The target was a eukaryotic CMP/dCMP-type deaminase domain-containing protein, with the sequence: MADNGLDKHYMNLAIIQAHKCIPSVGAFNVGAILVSDDNTTIIHAHSRELPGNTHAEECCFLKLLANTTSDTLAAESLPSPSTTGATIYSTMEPCGERLSGKMPCADLIIKARIRRVVIGASEPPNFISQTVGEAKLKEAGIVYDVMPEFREACLAPNKHLTTQ

The starting design was an 88-residue minibinder: MSKSEVRKLIDEIIKGIEPEIERLFKEFFEKYEKAKSAEERKRLIEEYRRKFFSLMEERLKEVGLSLDNPRVRRRVQEAFEIWLDELR

Co-folded model of the target and the binder:
């Protein structure tokens, strides 16, 4: 249906996923939906759904690759046939930097050969620098779409973290 | 004690000392931003990991938990990483 669009449907599903996050002090509550290029694989995921301080986008890849027993995603497992050309819907901009040393979600998305990322809200300002996730994705040629009508709904699970 | 019970106790400790943790990480990020090399930044991360673990160890003893328990150590490390990656 053209006037409702699949984008709205999947963003609403991503928001539902964000509300499923088990709260953890200081952590973002993010939901993500991965839709394969041929629409036959749809993965729902949320922050910390899997062990190892996992982000929602990361969990989409882990679940797609059936790696539920590892807290790390092997970079050589990407891309796969199901990730190449896929679209990811995320309630928040994918992270561009992780001081813990884990691969940032923007880098995972690039390695997975995702074609398009659709987000509802950017990361809040931080003390170090502006977020670089959007810039990395655009530089890699990934279509980056924002749905501003979903911004408030996407930020709602993260009111404990938003400062500006 | 189950994994769920250990996580809950540790999360309760963290909530109880959240202002101290916030001050620790505010100090960390101020120094991190001023650091002039990758080596200095790596050193700062390790220094503040030790400070975070020390802060947690005092409170863990009060509830009968120890960093010698791998489940406890893993959850404390995970909490440290969340603060590194998420709040700035």

The site consisted mostly of target loops. The binder's first helix rested against target Val25, Leu99 and Ile128. Its third helix reached target Ser24, Ala27, Phe28, Asn53 and His55, and set binder Asp85 against the loop of Arg98, Leu99 and Ser100. All structures and binding effects described here were computed, not measured.

The first variant carried Leu87Gly, in the binder's C-terminal tail, where the leucine only grazed target Gly26. The mutation was predicted to boost binding, and the variant became the current lead. Gly87 formed a backbone-to-backbone hydrogen bond with target Phe28. Binder Phe25 and Lys26 gained packing on target Phe127, and binder Phe28 on target Leu99, although binder Arg88 lost its salt bridge to target Glu97. Glycine's small size and flexibility probably let the tail settle closer to the target.

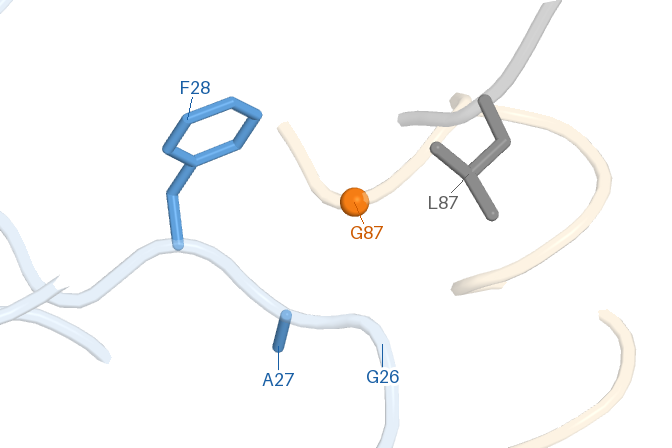
Leu87Gly beside target Gly26, Ala27 and Phe28, with the old binder laid onto the new pose, the old side chain gray, the new residue orange and the target's residues blue. Only one of the repeated predictions is pictured each time, with dashes for its possible hydrogen bonds; only those that persist from model to model count as bonds in the text.

Next came Leu84Val with Arg88Tyr. Leu84, in the third helix, packed on target Leu99, while the terminal Arg88 touched target Phe28 and Cys95 and hydrogen-bonded with His55 and Glu123. The pair was predicted to diminish binding severely, and no reliable binding pose emerged. Valine is shorter and less suited to helices than leucine, and tyrosine lacks arginine's charge, so either could have been responsible.

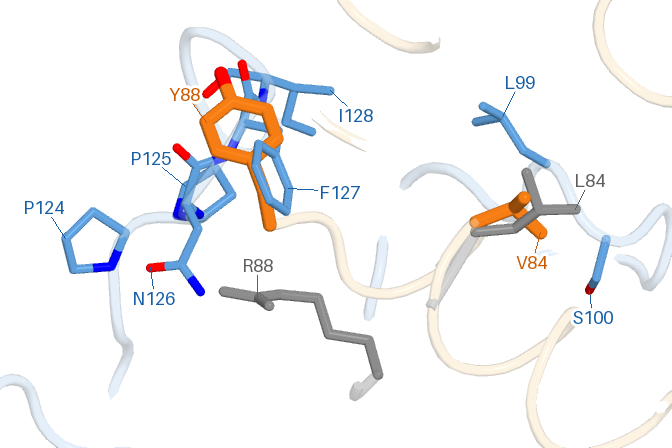
Leu84Val and Arg88Tyr, laid onto the earlier pose, near target Leu99, Ser100 and Pro124 to Ile128.

Ile82Met and Asp85Glu both altered the third helix. Ile82 packed on target Gly26, Ala27 and Asn53. Asp85 formed a salt bridge with target Arg98 and hydrogen bonds to the Ser100 side chain and the backbone of Leu99 and Ser100. Predicted binding diminished sharply, and the binder could not be placed with confidence. Glutamate's extra methylene may have pushed the carboxylate out of register with this loop, though the methionine could also have contributed.

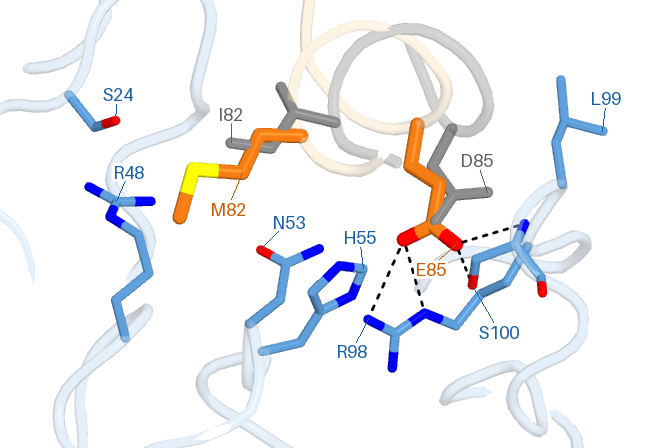
Ile82Met and Asp85Glu among target Asn53, His55, Arg98, Leu99 and Ser100.

Another variant combined Ile14Met, at a first-helix contact with target Val25, and Glu78Asp, at a third-helix residue that packed on target Asn53 and hydrogen-bonded to it through backbone. Together they were predicted to boost binding, and both entered the current lead. Each new residue kept its predecessor's contacts. Binder Tyr32 gained packing on target Ile128, while binder Arg75 lost its hydrogen bond to target Ser24. These shifts neither clearly explained the gain nor showed which mutation produced it.

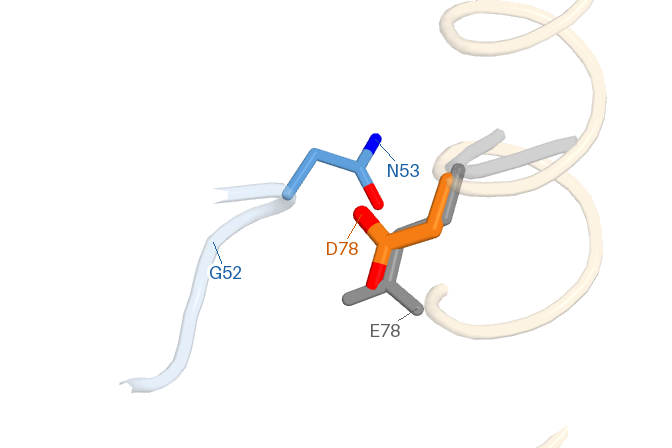
Glu78Asp beside target Gly52 and Asn53.

Leu84Asn, made alone, placed a polar amide where leucine had packed on target Leu99. It was predicted to diminish binding greatly and left no credible pose. The likely cause was the loss of a hydrophobic partner for Leu99, perhaps compounded by asparagine's weak preference for helices.

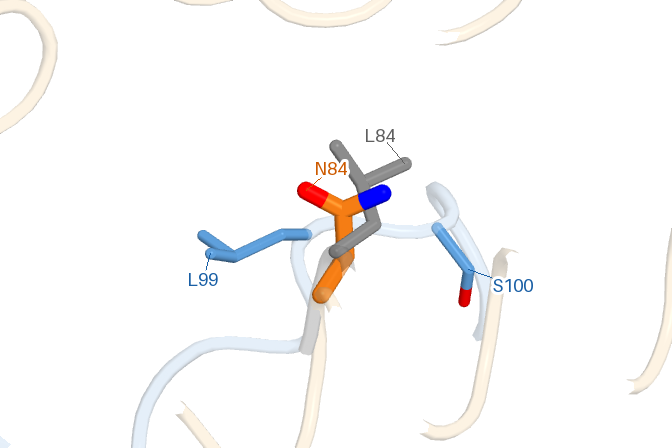
Leu84Asn next to target Leu99 and Ser100.

Ile45Phe and Leu84Phe introduced aromatic rings near target Leu99, which Ile45 brushed from the second helix and Leu84 packed against directly. The prediction was again for much diminished binding, without a dependable pose. Hydrophobicity alone seemed insufficient here, since one or both rings may have been too bulky for the space.

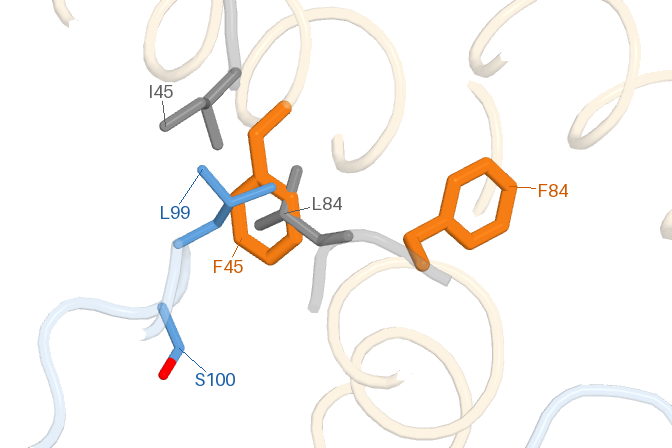
Ile45Phe and Leu84Phe around target Leu99 and Ser100.

Met14Ala and Glu81Asp shortened two side chains. Met14 lay on target Val25, while Glu81, in the third helix, packed on target Ser100 and formed a salt bridge with Lys102. Predicted binding was essentially unchanged, and the current lead stayed. Ala14 still touched Val25, and Asp81 kept Ser100 but no longer paired with Lys102. Neither the long side chain at position 14 nor that salt bridge appeared essential.

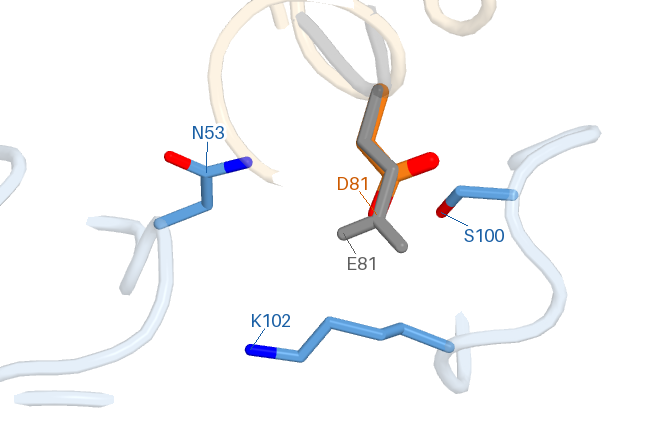
Glu81Asp with target Asn53, Ser100 and Lys102.

Asp85Asn removed the charge, while keeping the size, of the residue that engaged target Arg98, Leu99 and Ser100. This single mutation was predicted to diminish binding drastically. Asn85 made no lasting target contact and the pose shifted, with binder Met14 and Lys15 leaving target Val25 and binder Glu86 taking over the salt bridge to Arg98. A carboxylate can pair with arginine while accepting hydrogen bonds through both oxygens, and the neutral amide apparently could not hold the loop in the same way.

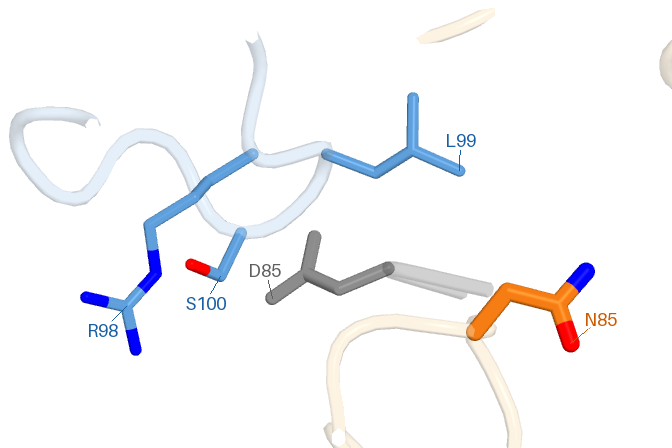
Asp85Asn at the target loop of Arg98, Leu99 and Ser100.

Ile82Leu was then paired with Glu86Ile. In the current lead, Ile82 packed on target Ala27 and Asn53. Glu86, near the end of the third helix, lay against target Asn126, Phe127 and Ile128 and hydrogen-bonded to the backbone of the latter two. The combination was predicted to diminish binding steeply, and no trustworthy pose was found. Isoleucine could not supply glutamate's side-chain hydrogen bonds, but the altered branching at position 82 might also have mattered.

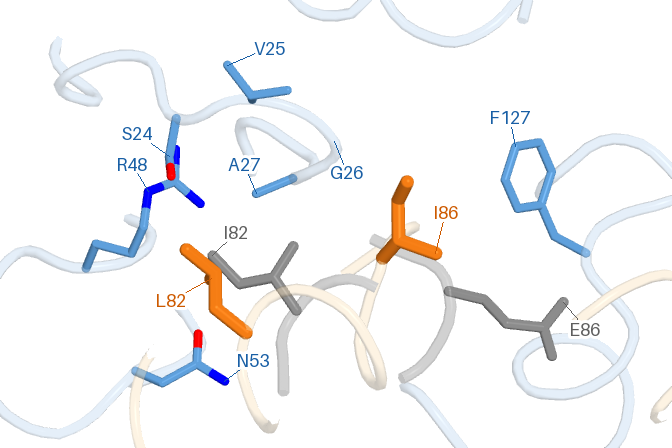
Ile82Leu and Glu86Ile near target Gly26, Ala27, Asn53 and Phe127.

Glu86Ile was also made by itself, replacing the same hydrogen-bonding glutamate while leaving Ile82 in place. It too was predicted to diminish binding by a large margin. Ile86 packed on target Gly26 and Ile128 but formed no hydrogen bonds, and binder Phe29, Tyr32 and Asp78 each lost an interaction with the target. Nonpolar packing seemed a poor substitute for satisfying exposed backbone groups. This mutation could therefore account for much of the preceding result, leaving the effect of Ile82Leu unknown.

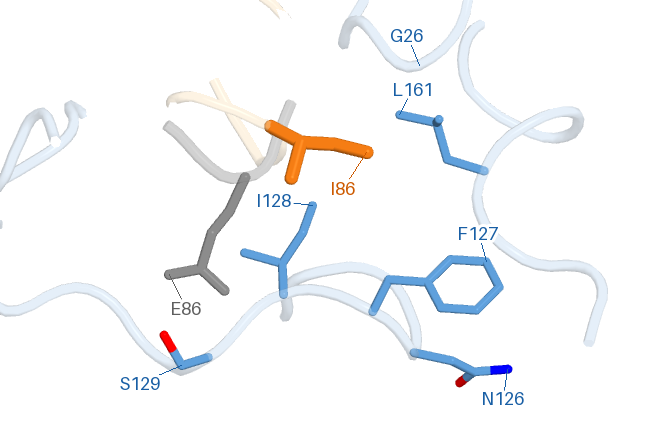
Glu86Ile beside target Gly26, Asn126, Phe127 and Ile128.

Asp11Gln and Glu18Leu removed two acidic residues from the first helix. Asp11 had only skimmed target Pro23 and Val25, and Glu18 had scarcely reached Val25. This variant was predicted to boost binding and became the current lead. Gln11 packed on target Ser24 and hydrogen-bonded to it and to the Val25 backbone, whereas Leu18 stayed marginal. Binder Glu86 moved to hydrogen-bond with target His55 and the Phe28 backbone, and binder Phe29 and Tyr32 released target Ile128. Glutamine's longer reach offered a plausible reason for the gain, but the mutations were never separated.

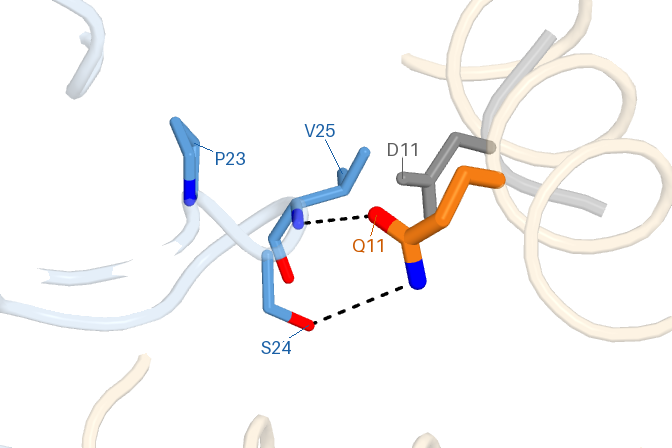
Asp11Gln alongside target Pro23, Ser24 and Val25.

Glu22Lys reversed the charge of a first-helix residue with no persistent target contact, and Tyr32His changed a ring that packed on target Leu99. The pair was predicted to leave binding about the same and was not kept. Lys22 remained unengaged, and His32 preserved the Leu99 contact. Binder Glu86 lost its hydrogen bonds to target Phe28 and His55 while binder Gly87 and Arg88 bonded to those residues instead, an exchange that may have balanced out.

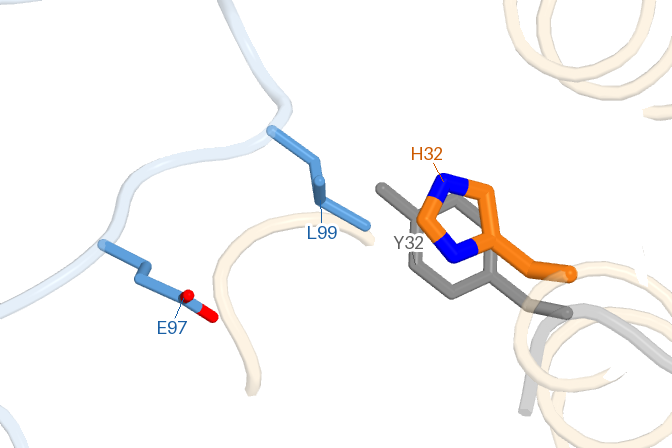
Tyr32His near target Glu97 and Leu99.

The next variant joined Arg7Gln to Trp83Asp. Arg7, early in the first helix, hydrogen-bonded to the backbone of target Pro23, and Trp83, in the third, packed on target Gly26. A large loss of binding was predicted. The binder adopted a different pose, with Gln7 at target Asn39 and Thr40 and Asp83 in a salt bridge with target Lys20. Exchanging a broad aromatic surface for a small acid may have undermined the original pose, as may the loss of arginine's reach.

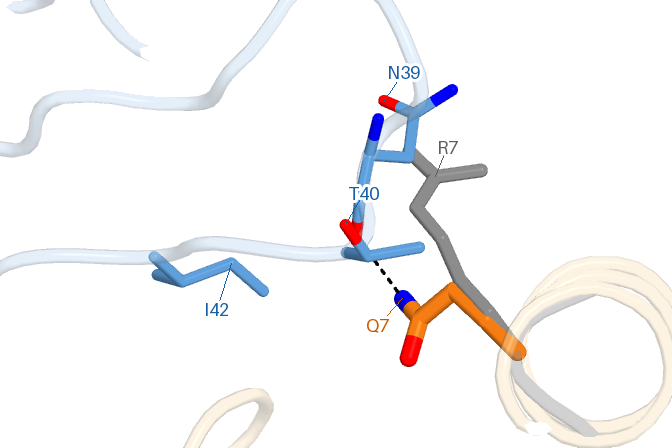
Arg7Gln near target Asn39, Thr40 and Ile42, with the old binder laid onto the new pose.

Glu22Arg was combined with Asp78Asn. Glu22 had no regular partner on the target, and Asp78 made a backbone hydrogen bond with target Asn53. Predicted binding hardly moved, so the current lead stood. Arg22 reached the backbone of target Leu161, and Asn78 kept the bond to Asn53 and packed against it. The charge at position 78 seemed dispensable, and the added contacts brought no evident benefit.

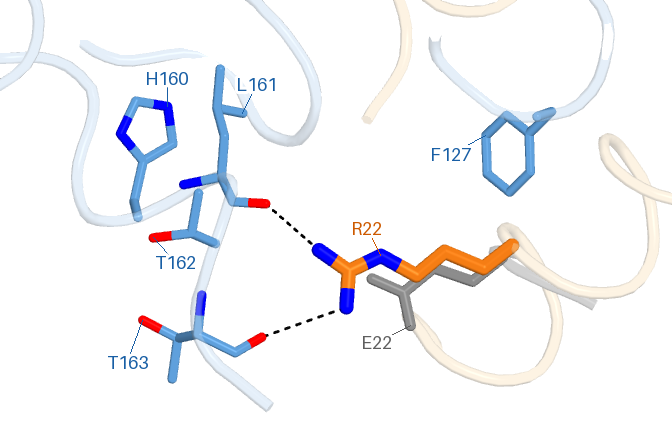
Glu22Arg with target Phe127 and His160 to Thr163.

Tyr32Trp enlarged the ring on target Leu99, while Glu86Asp shortened the acid that touched target Ala27 and hydrogen-bonded to His55 and the Phe28 backbone. No appreciable change in binding was predicted, and neither mutation was retained. Trp32 still packed on Leu99, and Asp86 switched to hydrogen bonds with the backbone of target Asn126 and Phe127. Unlike isoleucine, either acid could find polar partners here, which probably explained the tolerance.

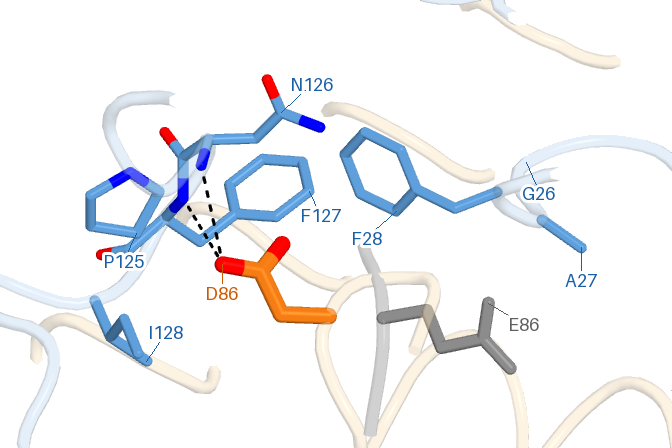
Glu86Asp among target Ala27, Phe28, Asn126 and Phe127.

Glu22Asp, at the unengaged first-helix position, accompanied Asp85Glu, at the contact with target Arg98, Leu99 and Ser100. The variant was predicted to diminish binding markedly and yielded no convincing pose. Position 22 had accepted lysine and arginine, whereas both variants containing Glu85 had lost their pose. This suggested that length mattered at position 85, although Asp85Glu was never tested alone.

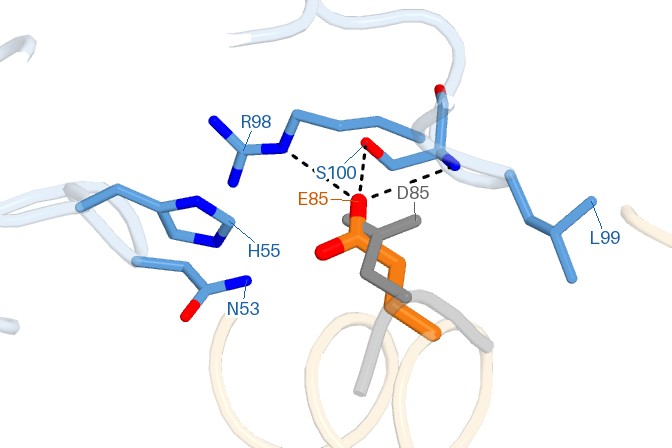
Asp85Glu near target His55, Arg98, Leu99 and Ser100.

Gln11Asn shortened the amide that hydrogen-bonded to target Ser24 and Val25, and Leu84Phe enlarged the residue packed on target Leu99. Binding was predicted to diminish heavily, with no well-defined pose. Asparagine may have fallen short of its loop, but every variant altering Leu84 had fared this way, making the phenylalanine the stronger suspect.

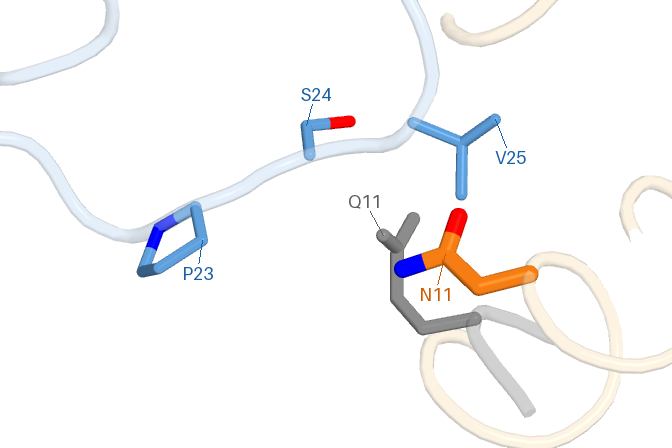
Gln11Asn beside target Pro23, Ser24 and Val25.

The best design overall carried Asp11Gln, Ile14Met, Glu18Leu, Glu78Asp and Leu87Gly. It had a confidently modelled interface and was predicted to bind far better than the starting design. Its sequence was: MSKSEVRKLIQEIMKGILPEIERLFKEFFEKYEKAKSAEERKRLIEEYRRKFFSLMEERLKEVGLSLDNPRVRRRVQDAFEIWLDEGR

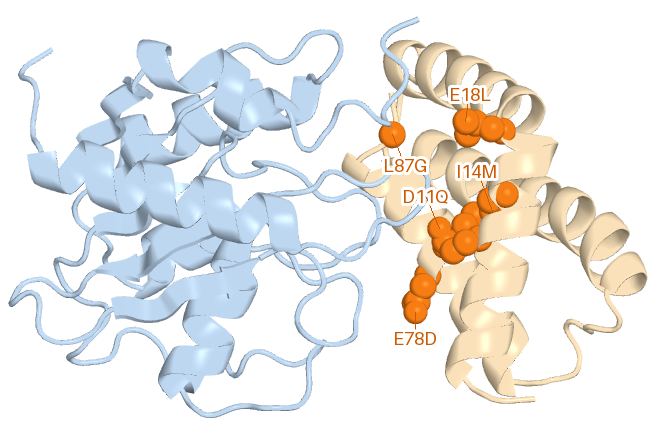
The final complex, with the target pale blue, the binder pale orange and the side chains that differ from the start shown as orange spheres.

The predictions favored an interface centered on the end of the binder's third helix. Position 85 called for aspartate, whose short, charged side chain suited target Arg98, Leu99 and Ser100. Position 84 called for leucine against target Leu99, and position 86 for an acid able to hydrogen-bond to nearby loops. Glycine was preferred to leucine at 87, and glutamine at 11, introduced together with Leu18, supplied hydrogen bonds to target Ser24 and Val25. Binder Arg7, Ile82 and Trp83 seemed prudent to keep, though none was changed in isolation. Binder positions 14, 22, 32, 78 and 81 tolerated the variety seen in the neutral variants. The changes to avoid were neutralizing or probably lengthening Asp85, making position 86 hydrophobic, and replacing Leu84 with a polar residue or, less certainly, a smaller or bulkier one.